# Varying a nanobody against a Serratia fonticola protein

The starting design is a 119-residue nanobody that sits against a mostly helical patch of its target, the DNA-directed RNA polymerase subunit alpha C-terminal domain-containing protein from Serratia fonticola. All structures and binding effects described here are computed, not measured.

Target: MNIELNQEEATQIIELINQAWLDGFDNQELNSVFEKLKLALEQDSLKGDSLLVKIEHLGISTRTKNIFTSNGILTVGELINLGVIGALKLNNFGRGAQSEVTTALLKLGLTWPIRGGNNHG

Starting design: QVKLQESGGGLVQPGESLTLSCAVSVRLSSLLVIGWYRQAPGKQREMVASILRDLHTSYLDSVKGRFTVSRDNTKNTVKLQMNSLKPEDTAIYYCNAEQVRRRRLPEYWGQGTQVTVSS

Structure prediction before any mutation:
């Protein structure tokens, strides 16, 4: 059985489990849920931190890196925000570079969205 | 805050190997990126190899297959194994680390270690 929880929900459940332990309620099921939630929050934080990674650490070719840096795209987060369509508008950026970047992002556990993030909230 | 100390540089002949080490003053898991840069006289500093917190590695094209970056969490060090060294690998090699701080990603640098490959 799989359940979807957001970060706030997972944190609140962890806090409730901690309070239950302080009140003397301790069993293996609570400990298991705690460890699963803790691990999931750590994985989610690691994905967010990947957006801070600089382009130079993606393992893409120097040519492709230079296309981005000359256009002010310096981080994975900026690359995600640009999107595939945004990248295709850059001079000298073609199908080979697109495949290279898509593969590099997948190695970080990220999918390159077709449209960039232009939602401004 | 984060202190980096390189070691292992020296003078070698072409085709030989060297291992550089970088001792780190904080737990390696607290760093987003740690890696090696080099700078030859009259050239810009360039990234040689890096290893991310999730163990993803990246290499400069000209060293791929010859150099290997790795982490030793027990000794709290990062190593660069340099095989099949060439005269063009001659440079000062710097350890660099990037740590996540709230809205910033400050960088920390070691003092560098000289690697010289005789021509």
């Amino acid at each position: 059985m799989n359940i979807e929880l957001n970060q706030e929900e997972a944190t609140q459940i962890i806090e409730l489990i901690n309070q239950a332990w302080l009140d003397g309620f301790d069993n293996q099921e609570l400990n298991s849920v705690f460890e699963k939630l803790k691990l999931a929050l750590e994985q989610d934080s690691l994905k967010g931190d990947s957006l801070l990674v600089k382009i130079e650490h993606l393992g893409i070719s120097t040519r492709t890196k230079n296309i981005f840096t000359s256009n002010g795209i310096l981080t994975v987060g900026e690359l995600i925000n640009l999107g595939v369509i945004g990248a295709l508008k850059l001079n000298n950026f073609g199908r080979g570079a697109q495949s290279e970047v898509t593969t590099a992002l997948l190695k970080l556990g990220l999918t390159w969205p077709i449209r960039g993030g232009n939602n401004h909230g | 805050q984060v202190k980096l100390q390189e070691s292992g540089g020296g003078l070698v002949q072409p085709g030989e190997s060297l291992t550089l080490s970088c001792a780190v003053s904080v737990r390696l898991s607290s760093l987003l990126v740690i890696g090696w840069y080099r700078q030859a006289p009259g050239k810009q500093r360039e990234m040689v190899a890096s290893i991310l917190r999730d163990l993803h590695t990246s290499y400069l094209d000209s060293v791929k297959g010859r150099f290997t970056v790795s982490r030793d969490n027990t000794k709290n060090t990062v190593k660069l194994q340099m095989n099949s060294l060439k005269p063009e690998d001659t440079a000062i090699y710097y350890c660099n680390a990037e740590q996540v701080r709230r809205r910033r990603l400050p960088e920390y640098w070691g003092q560098g270690t000289q690697v010289t490959v005789s021509s």

Numbering runs sequentially along each chain, not by an antibody scheme, and substitutions always refer to the binder.

The binder's L32, L52, V100 and L105 cover a patch formed by the target's D49, L52 and V53. Its V33, S50, S58 and E98 surround target H57, while framework residues Y37 and M47 meet target E56. Salt bridges link binder R53 to target D49, and binder E98 and E107 to target K54.

## L52V/E98D/V100T

What happens when two side chains shorten and a valine turns polar?

Predicted binding is weaker, and no reliable pose emerges. Binder L52 and V100 originally pack against target V53 and L52, respectively, and the shorter aspartate may struggle to reach target K54 and H57.

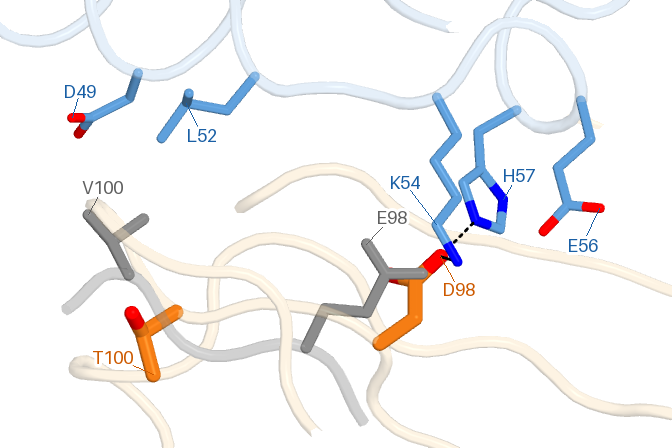
Close-up of E98D/V100T near target L52, K54 and H57, with old side chains gray, new ones orange and target residues blue. The close-ups each come from a single predicted structure, whose polar contacts are dashed; the text counts only contacts that most of the models share.

## L32V/S58N/L105K

How does the starting design take one substitution in each CDR?

It becomes much less likely to bind, by the model, and its placement is uncertain. Both leucines cover target L52, so shrinking one and charging the other plausibly erodes hydrophobic contact. Asparagine also replaces the serine bonded to target G59's backbone.

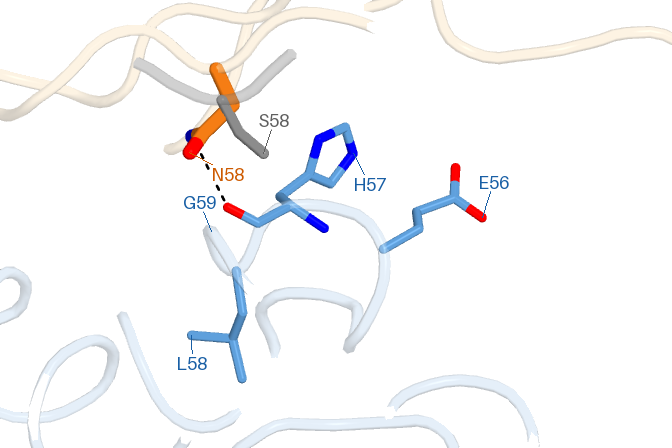
S58N beside target H57 and G59.

## S50A/R53T/D54N

What follows from removing a hydroxyl and two charges from CDR2?

Predicted affinity is lower, with no dependable pose. Alanine cannot keep S50's hydrogen bond to target H57, nor threonine R53's salt bridge to target D49. Binder D54 only grazes target L108 to begin with.

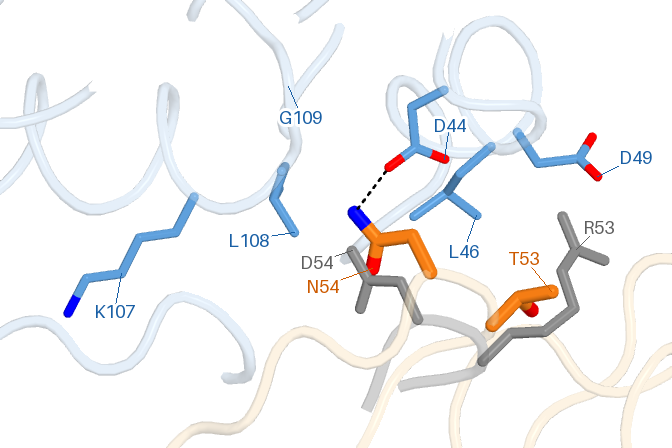
R53T/D54N near target D49 and L108.

## H56T/R103S/P106Y

What about a threonine in CDR2 with two CDR3 substitutions?

Predicted binding is stronger, making this the best design so far. Where H56 rests against target K107 and L108, the smaller threonine only brushes target H57, G59 and K107. Binder S103 grazes target L52, and Y106 makes no lasting contact.

Nearby, binder L52 gains packing on target H57, S58 trades its bond to target G59 for one to K65, and R53 loses packing on target D49 but keeps the salt bridge. CDR2 may settle better, though no substitution can be credited alone.

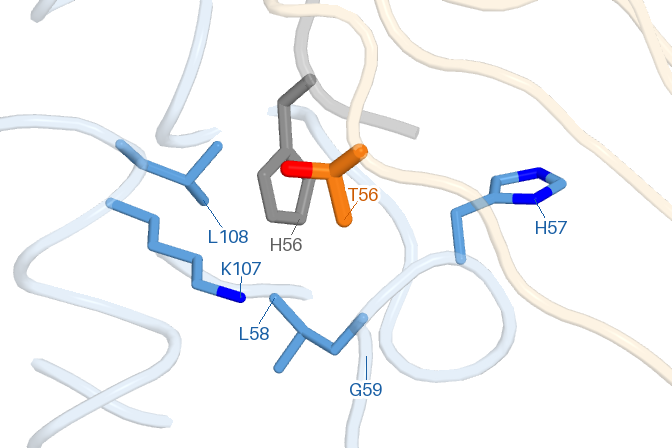
H56T among target H57, G59, K107 and L108.

## S50G/S58Y/V100L

Can one serine shrink while the other grows and a valine lengthens?

The variant is predicted to bind far more weakly and has no convincing pose. Glycine forfeits the bond to target H57. Tyrosine may crowd the spot where S58 now bonds to target E56's backbone and K65, and leucine may fit poorly against target D49 and L52.

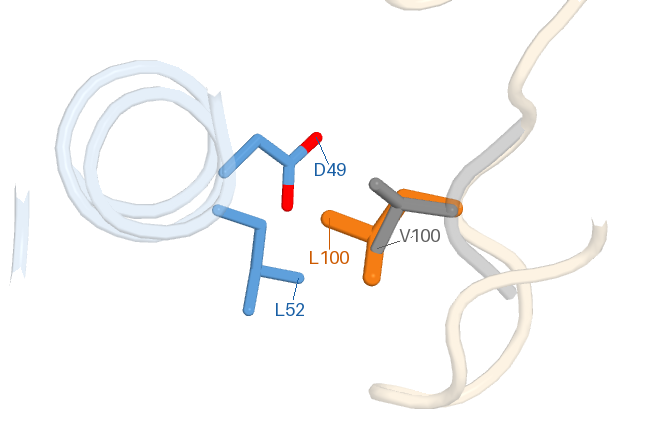
V100L overlaid on the earlier pose, beside target D49 and L52.

## V33A/L55G/R101I

What comes of trimming two side chains and replacing an arginine?

This combination is predicted to be helpful and joins the best design so far. Alanine still packs on target H57, while binder positions 55 and 101 make no consistent contact before or after. Hydrogen bonds appear from binder T56 to target K107 and from E98 to target H57, although E98 also nears the like-charged target E56. The benefit may come indirectly, through loop shape.

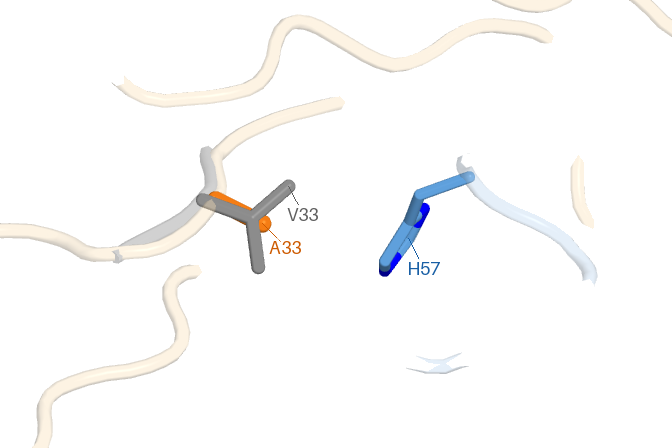
V33A next to target H57.

## R53Q/V100I/S103D

How do two charge changes and an extra methyl group fare?

Predicted affinity is much lower, and the binder cannot be placed reliably. Losing the salt bridge to target D49 while adding an aspartate near that patch could be unfavorable. Isoleucine also adds bulk against target D49 and L52.

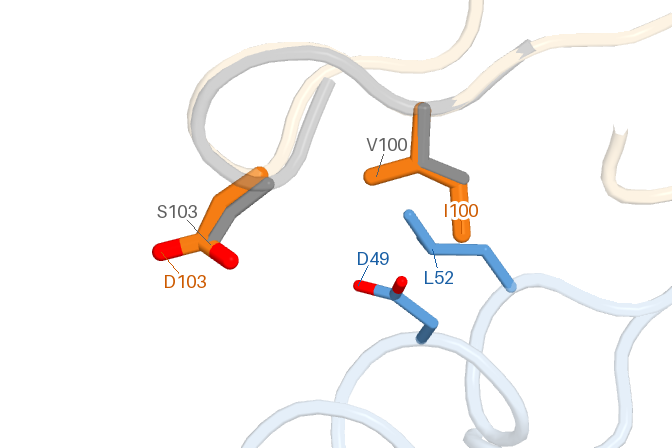
V100I/S103D overlaid on the earlier pose, near target D49 and L52.

## S50N/L52Y/E98D

What if two CDR2 residues grow while the glutamate shortens?

By the model, binding is far less likely, with no clear pose. All three original residues touch target H57, so these substitutions may disrupt both the packing and the hydrogen bonds around its ring.

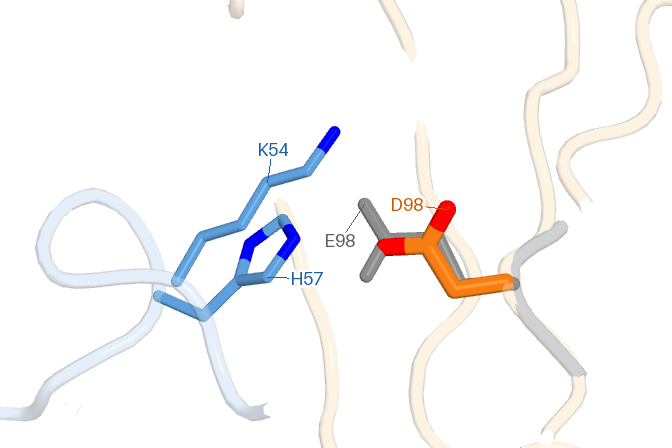
E98D overlaid on the earlier pose, with target K54 and H57.

## S50H/L52F/R53E

How does CDR2 respond to two rings and a charge reversal?

Predicted binding is much weaker, and the pose is unresolved. The rings may crowd target V53 and H57, while glutamate would face target D49 with repulsion in place of attraction.

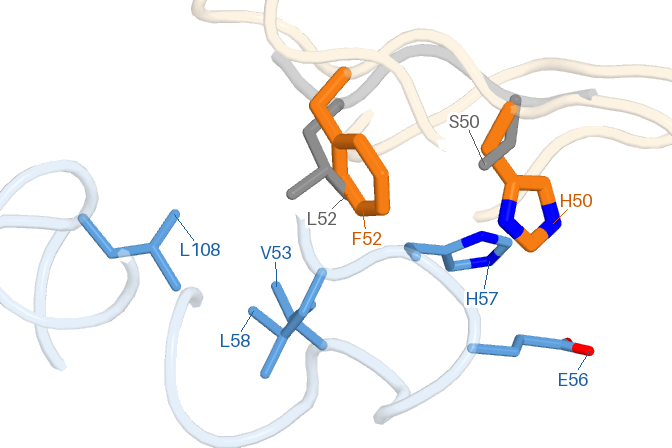
S50H/L52F overlaid on the earlier pose, near target V53 and H57.

## L52S/R53F/G55Y

What if CDR2 takes rings at positions 53 and 55, with serine at 52?

This is predicted to be very harmful, leaving no trustworthy pose. Serine offers little of leucine's hydrophobic surface to target V53 and H57, and phenylalanine cannot pair with target D49. Binder G55 has no regular contact to lose.

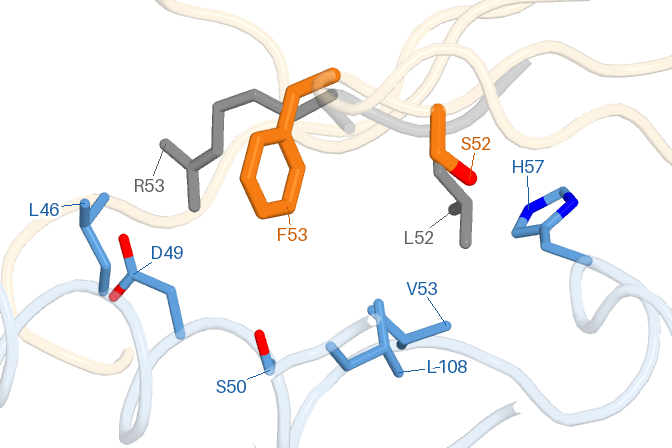
L52S/R53F overlaid on the earlier pose, near target D49, V53 and H57.

## S58N/V100N/R104I

What do two asparagines and an isoleucine bring?

The variant is predicted to bind much more weakly, despite new hydrogen bonds. Binder N58 bonds to the backbone of target H57 and G59 instead of to E56 and K65. N100 bonds to target D49 and still packs on L52, while I104 loses arginine's faint touch there.

Elsewhere, binder R53 gains a backbone bond to target S45, but three contacts vanish: binder M47, T56 and D61 with target E56, K107 and T62, respectively. The new bonds may not repay these losses.

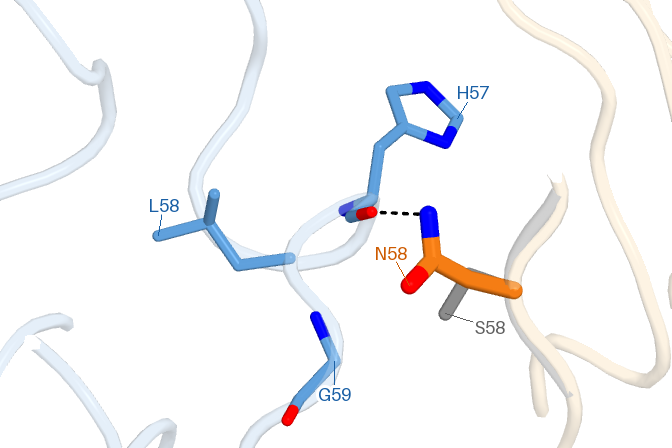
S58N with target H57, L58 and G59, the previous binder overlaid on the new pose.

## L32P/G55K/S58Q

What is the effect of proline in CDR1 and two longer residues in CDR2?

Predicted affinity falls sharply, with no settled pose. Proline constrains the backbone and removes leucine's reach toward target D49, L52 and V53. Glutamine may be too long for serine's place beside target H57.

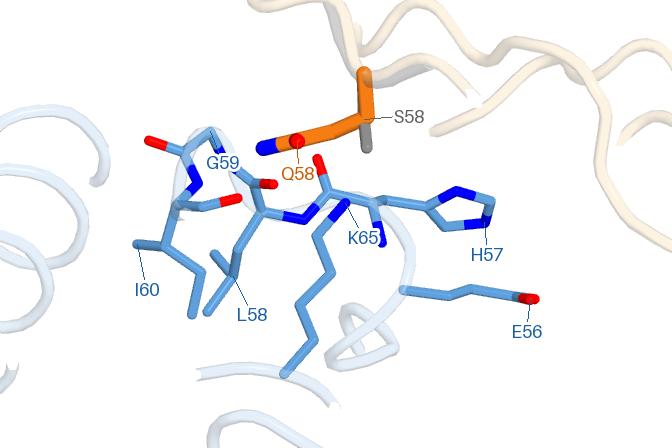
S58Q overlaid on the earlier pose, near target E56, H57 and K65.

## L32Y

What does tyrosine at position 32 do on its own?

It is predicted to be strongly harmful, and no credible pose remains. Here the effect belongs to one substitution. Leucine packs against target D49, L52 and V53, and a larger, rigid ring with a hydroxyl probably fits that surface poorly.

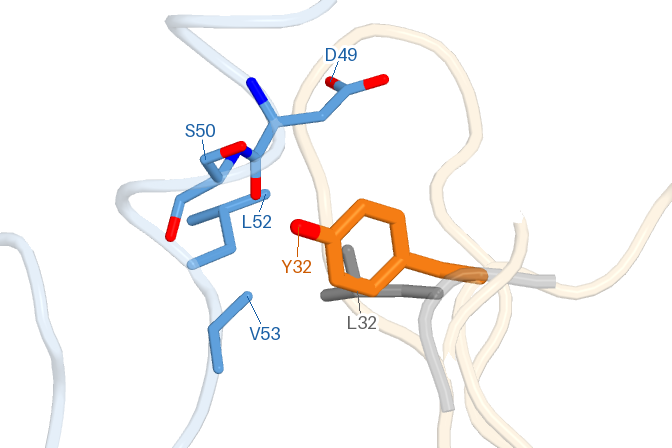
L32Y beside target D49, L52 and V53.

## D54V

What does exchanging this aspartate for valine do?

Predicted affinity is higher, so V54 enters the best design so far. Both residues only skim target K107 and L108, while binder T56 exchanges its bond to target K107 for packing on L58. Valine may suit the nearby nonpolar surface or adjust the loop, but its own contacts do not explain the gain.

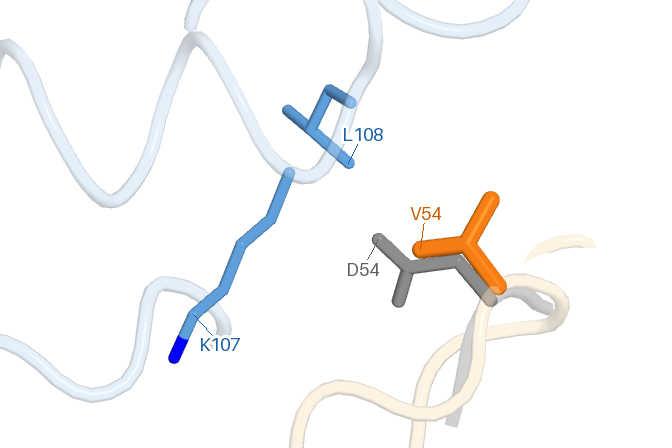
D54V near target K107 and L108.

## S58F/S103L/R104I

How do three hydrophobic replacements fare together?

The model finds binding much less likely and offers no firm pose. Phenylalanine cannot reproduce serine's hydrogen bond to target E56's backbone and may crowd target H57. Binder S103 and R104 only lightly touch target L52 beforehand.

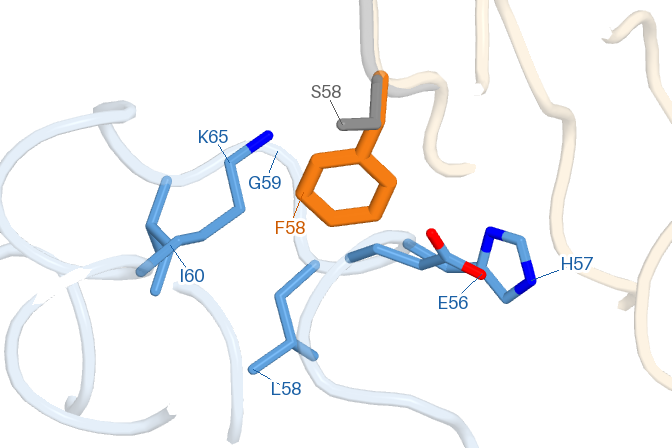
S58F overlaid on the earlier pose, near target E56 and H57.

## L52V/S58A/E98F

What about two smaller residues and a ring in place of glutamate?

Predicted binding is far weaker, with the placement in doubt. Valine has less reach toward target V53 and H57, alanine lacks the hydroxyl for target E56's backbone, and phenylalanine cannot form a salt bridge with target K54.

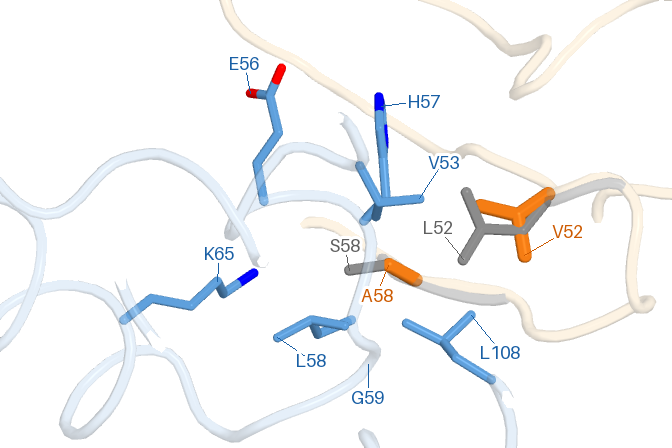
L52V/S58A overlaid on the earlier pose, with target V53, E56 and H57.

## S50E/S58T/V100Q

Do three larger polar residues suit these positions?

Predicted affinity is far lower, and no pose is well supported. Threonine keeps a hydroxyl but adds a branch beside target H57, where glutamate adds bulk and charge. Glutamine puts a polar group where valine packs on target L52.

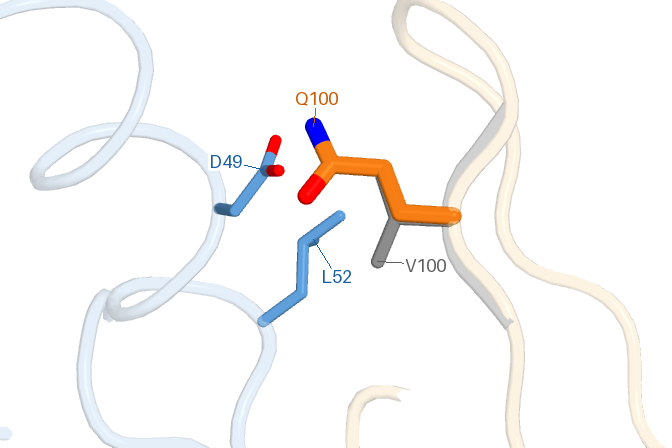
V100Q overlaid on the earlier pose, beside target D49 and L52.

## S58L/Y59W/V100H

What happens when three side chains grow across CDR2 and CDR3?

The variant is much less likely to bind, by the model, and lacks a reliable pose. Leucine gives up the bond to target E56's backbone, and histidine may fit target D49 and L52 less well than valine. Binder Y59 merely grazes target K65.

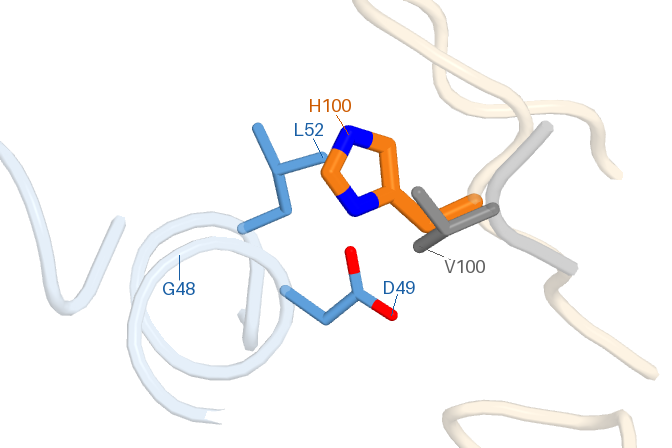
V100H overlaid on the earlier pose, beside target D49 and L52.

## A33S/T56V/E98Q

How much do three substitutions of similar size matter?

Together they are predicted to be very harmful. Binder S33 loses alanine's packing on target H57, and V56 packs on target K107 instead of L58. Neutral Q98 only brushes target K54 and H57, losing the salt bridge and hydrogen bond. These losses plausibly outweigh removing a like charge near target E56 and binder R53's new contact with target L46.

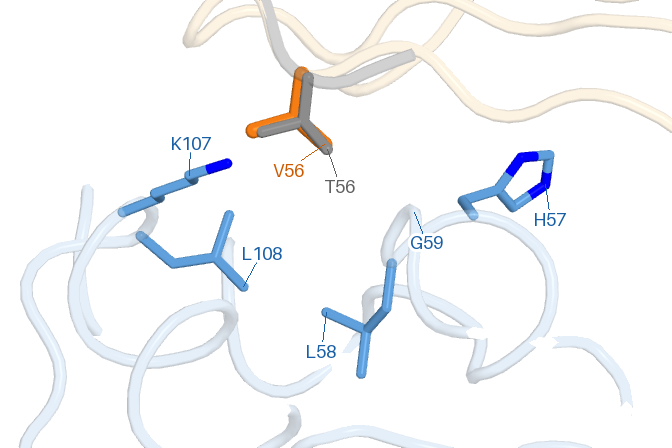
T56V among target H57, L58 and K107.

## The final design and what the target favors

The best design overall carries V33A/D54V/L55G/H56T/R101I/R103S/P106Y. Its predicted binding is much stronger than that of the start, and its modelled interface is moderately confident.

Final design: QVKLQESGGGLVQPGESLTLSCAVSVRLSSLLAIGWYRQAPGKQREMVASILRVGTTSYLDSVKGRFTVSRDNTKNTVKLQMNSLKPEDTAIYYCNAEQVIRSRLYEYWGQGTQVTVSS

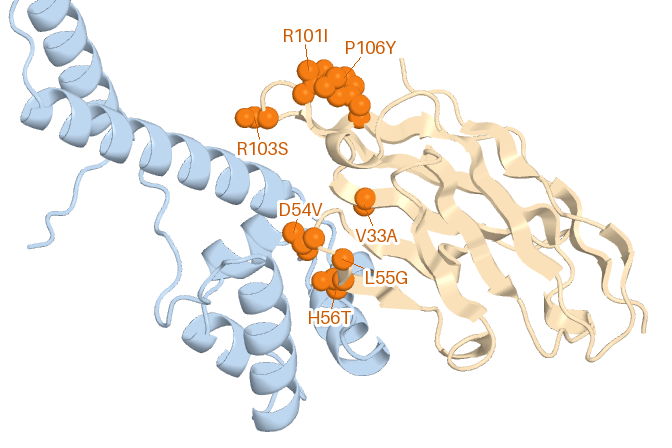
The final complex, with the target pale blue, the binder pale orange and side chains that differ from the start as orange spheres.

The predictions favor keeping the central contacts. Target D49, L52 and V53 suit aliphatic side chains at binder L32, L52 and V100. Target H57 suits small neighbors: alanine at binder 33 and hydrogen-bonding serines at 50 and 58. Binder R53 complements target D49, E98 and E107 complement target K54, and framework Y37, M47 and D61 hold target E56 and T62.

Predicted gains come mostly at the edges, with valine at binder 54 the only one isolated. The predictions argue against tyrosine at binder 32 and, less directly because those substitutions come in groups, against resizing the central aliphatic residues, replacing either serine, or removing the charge at binder 53 or 98.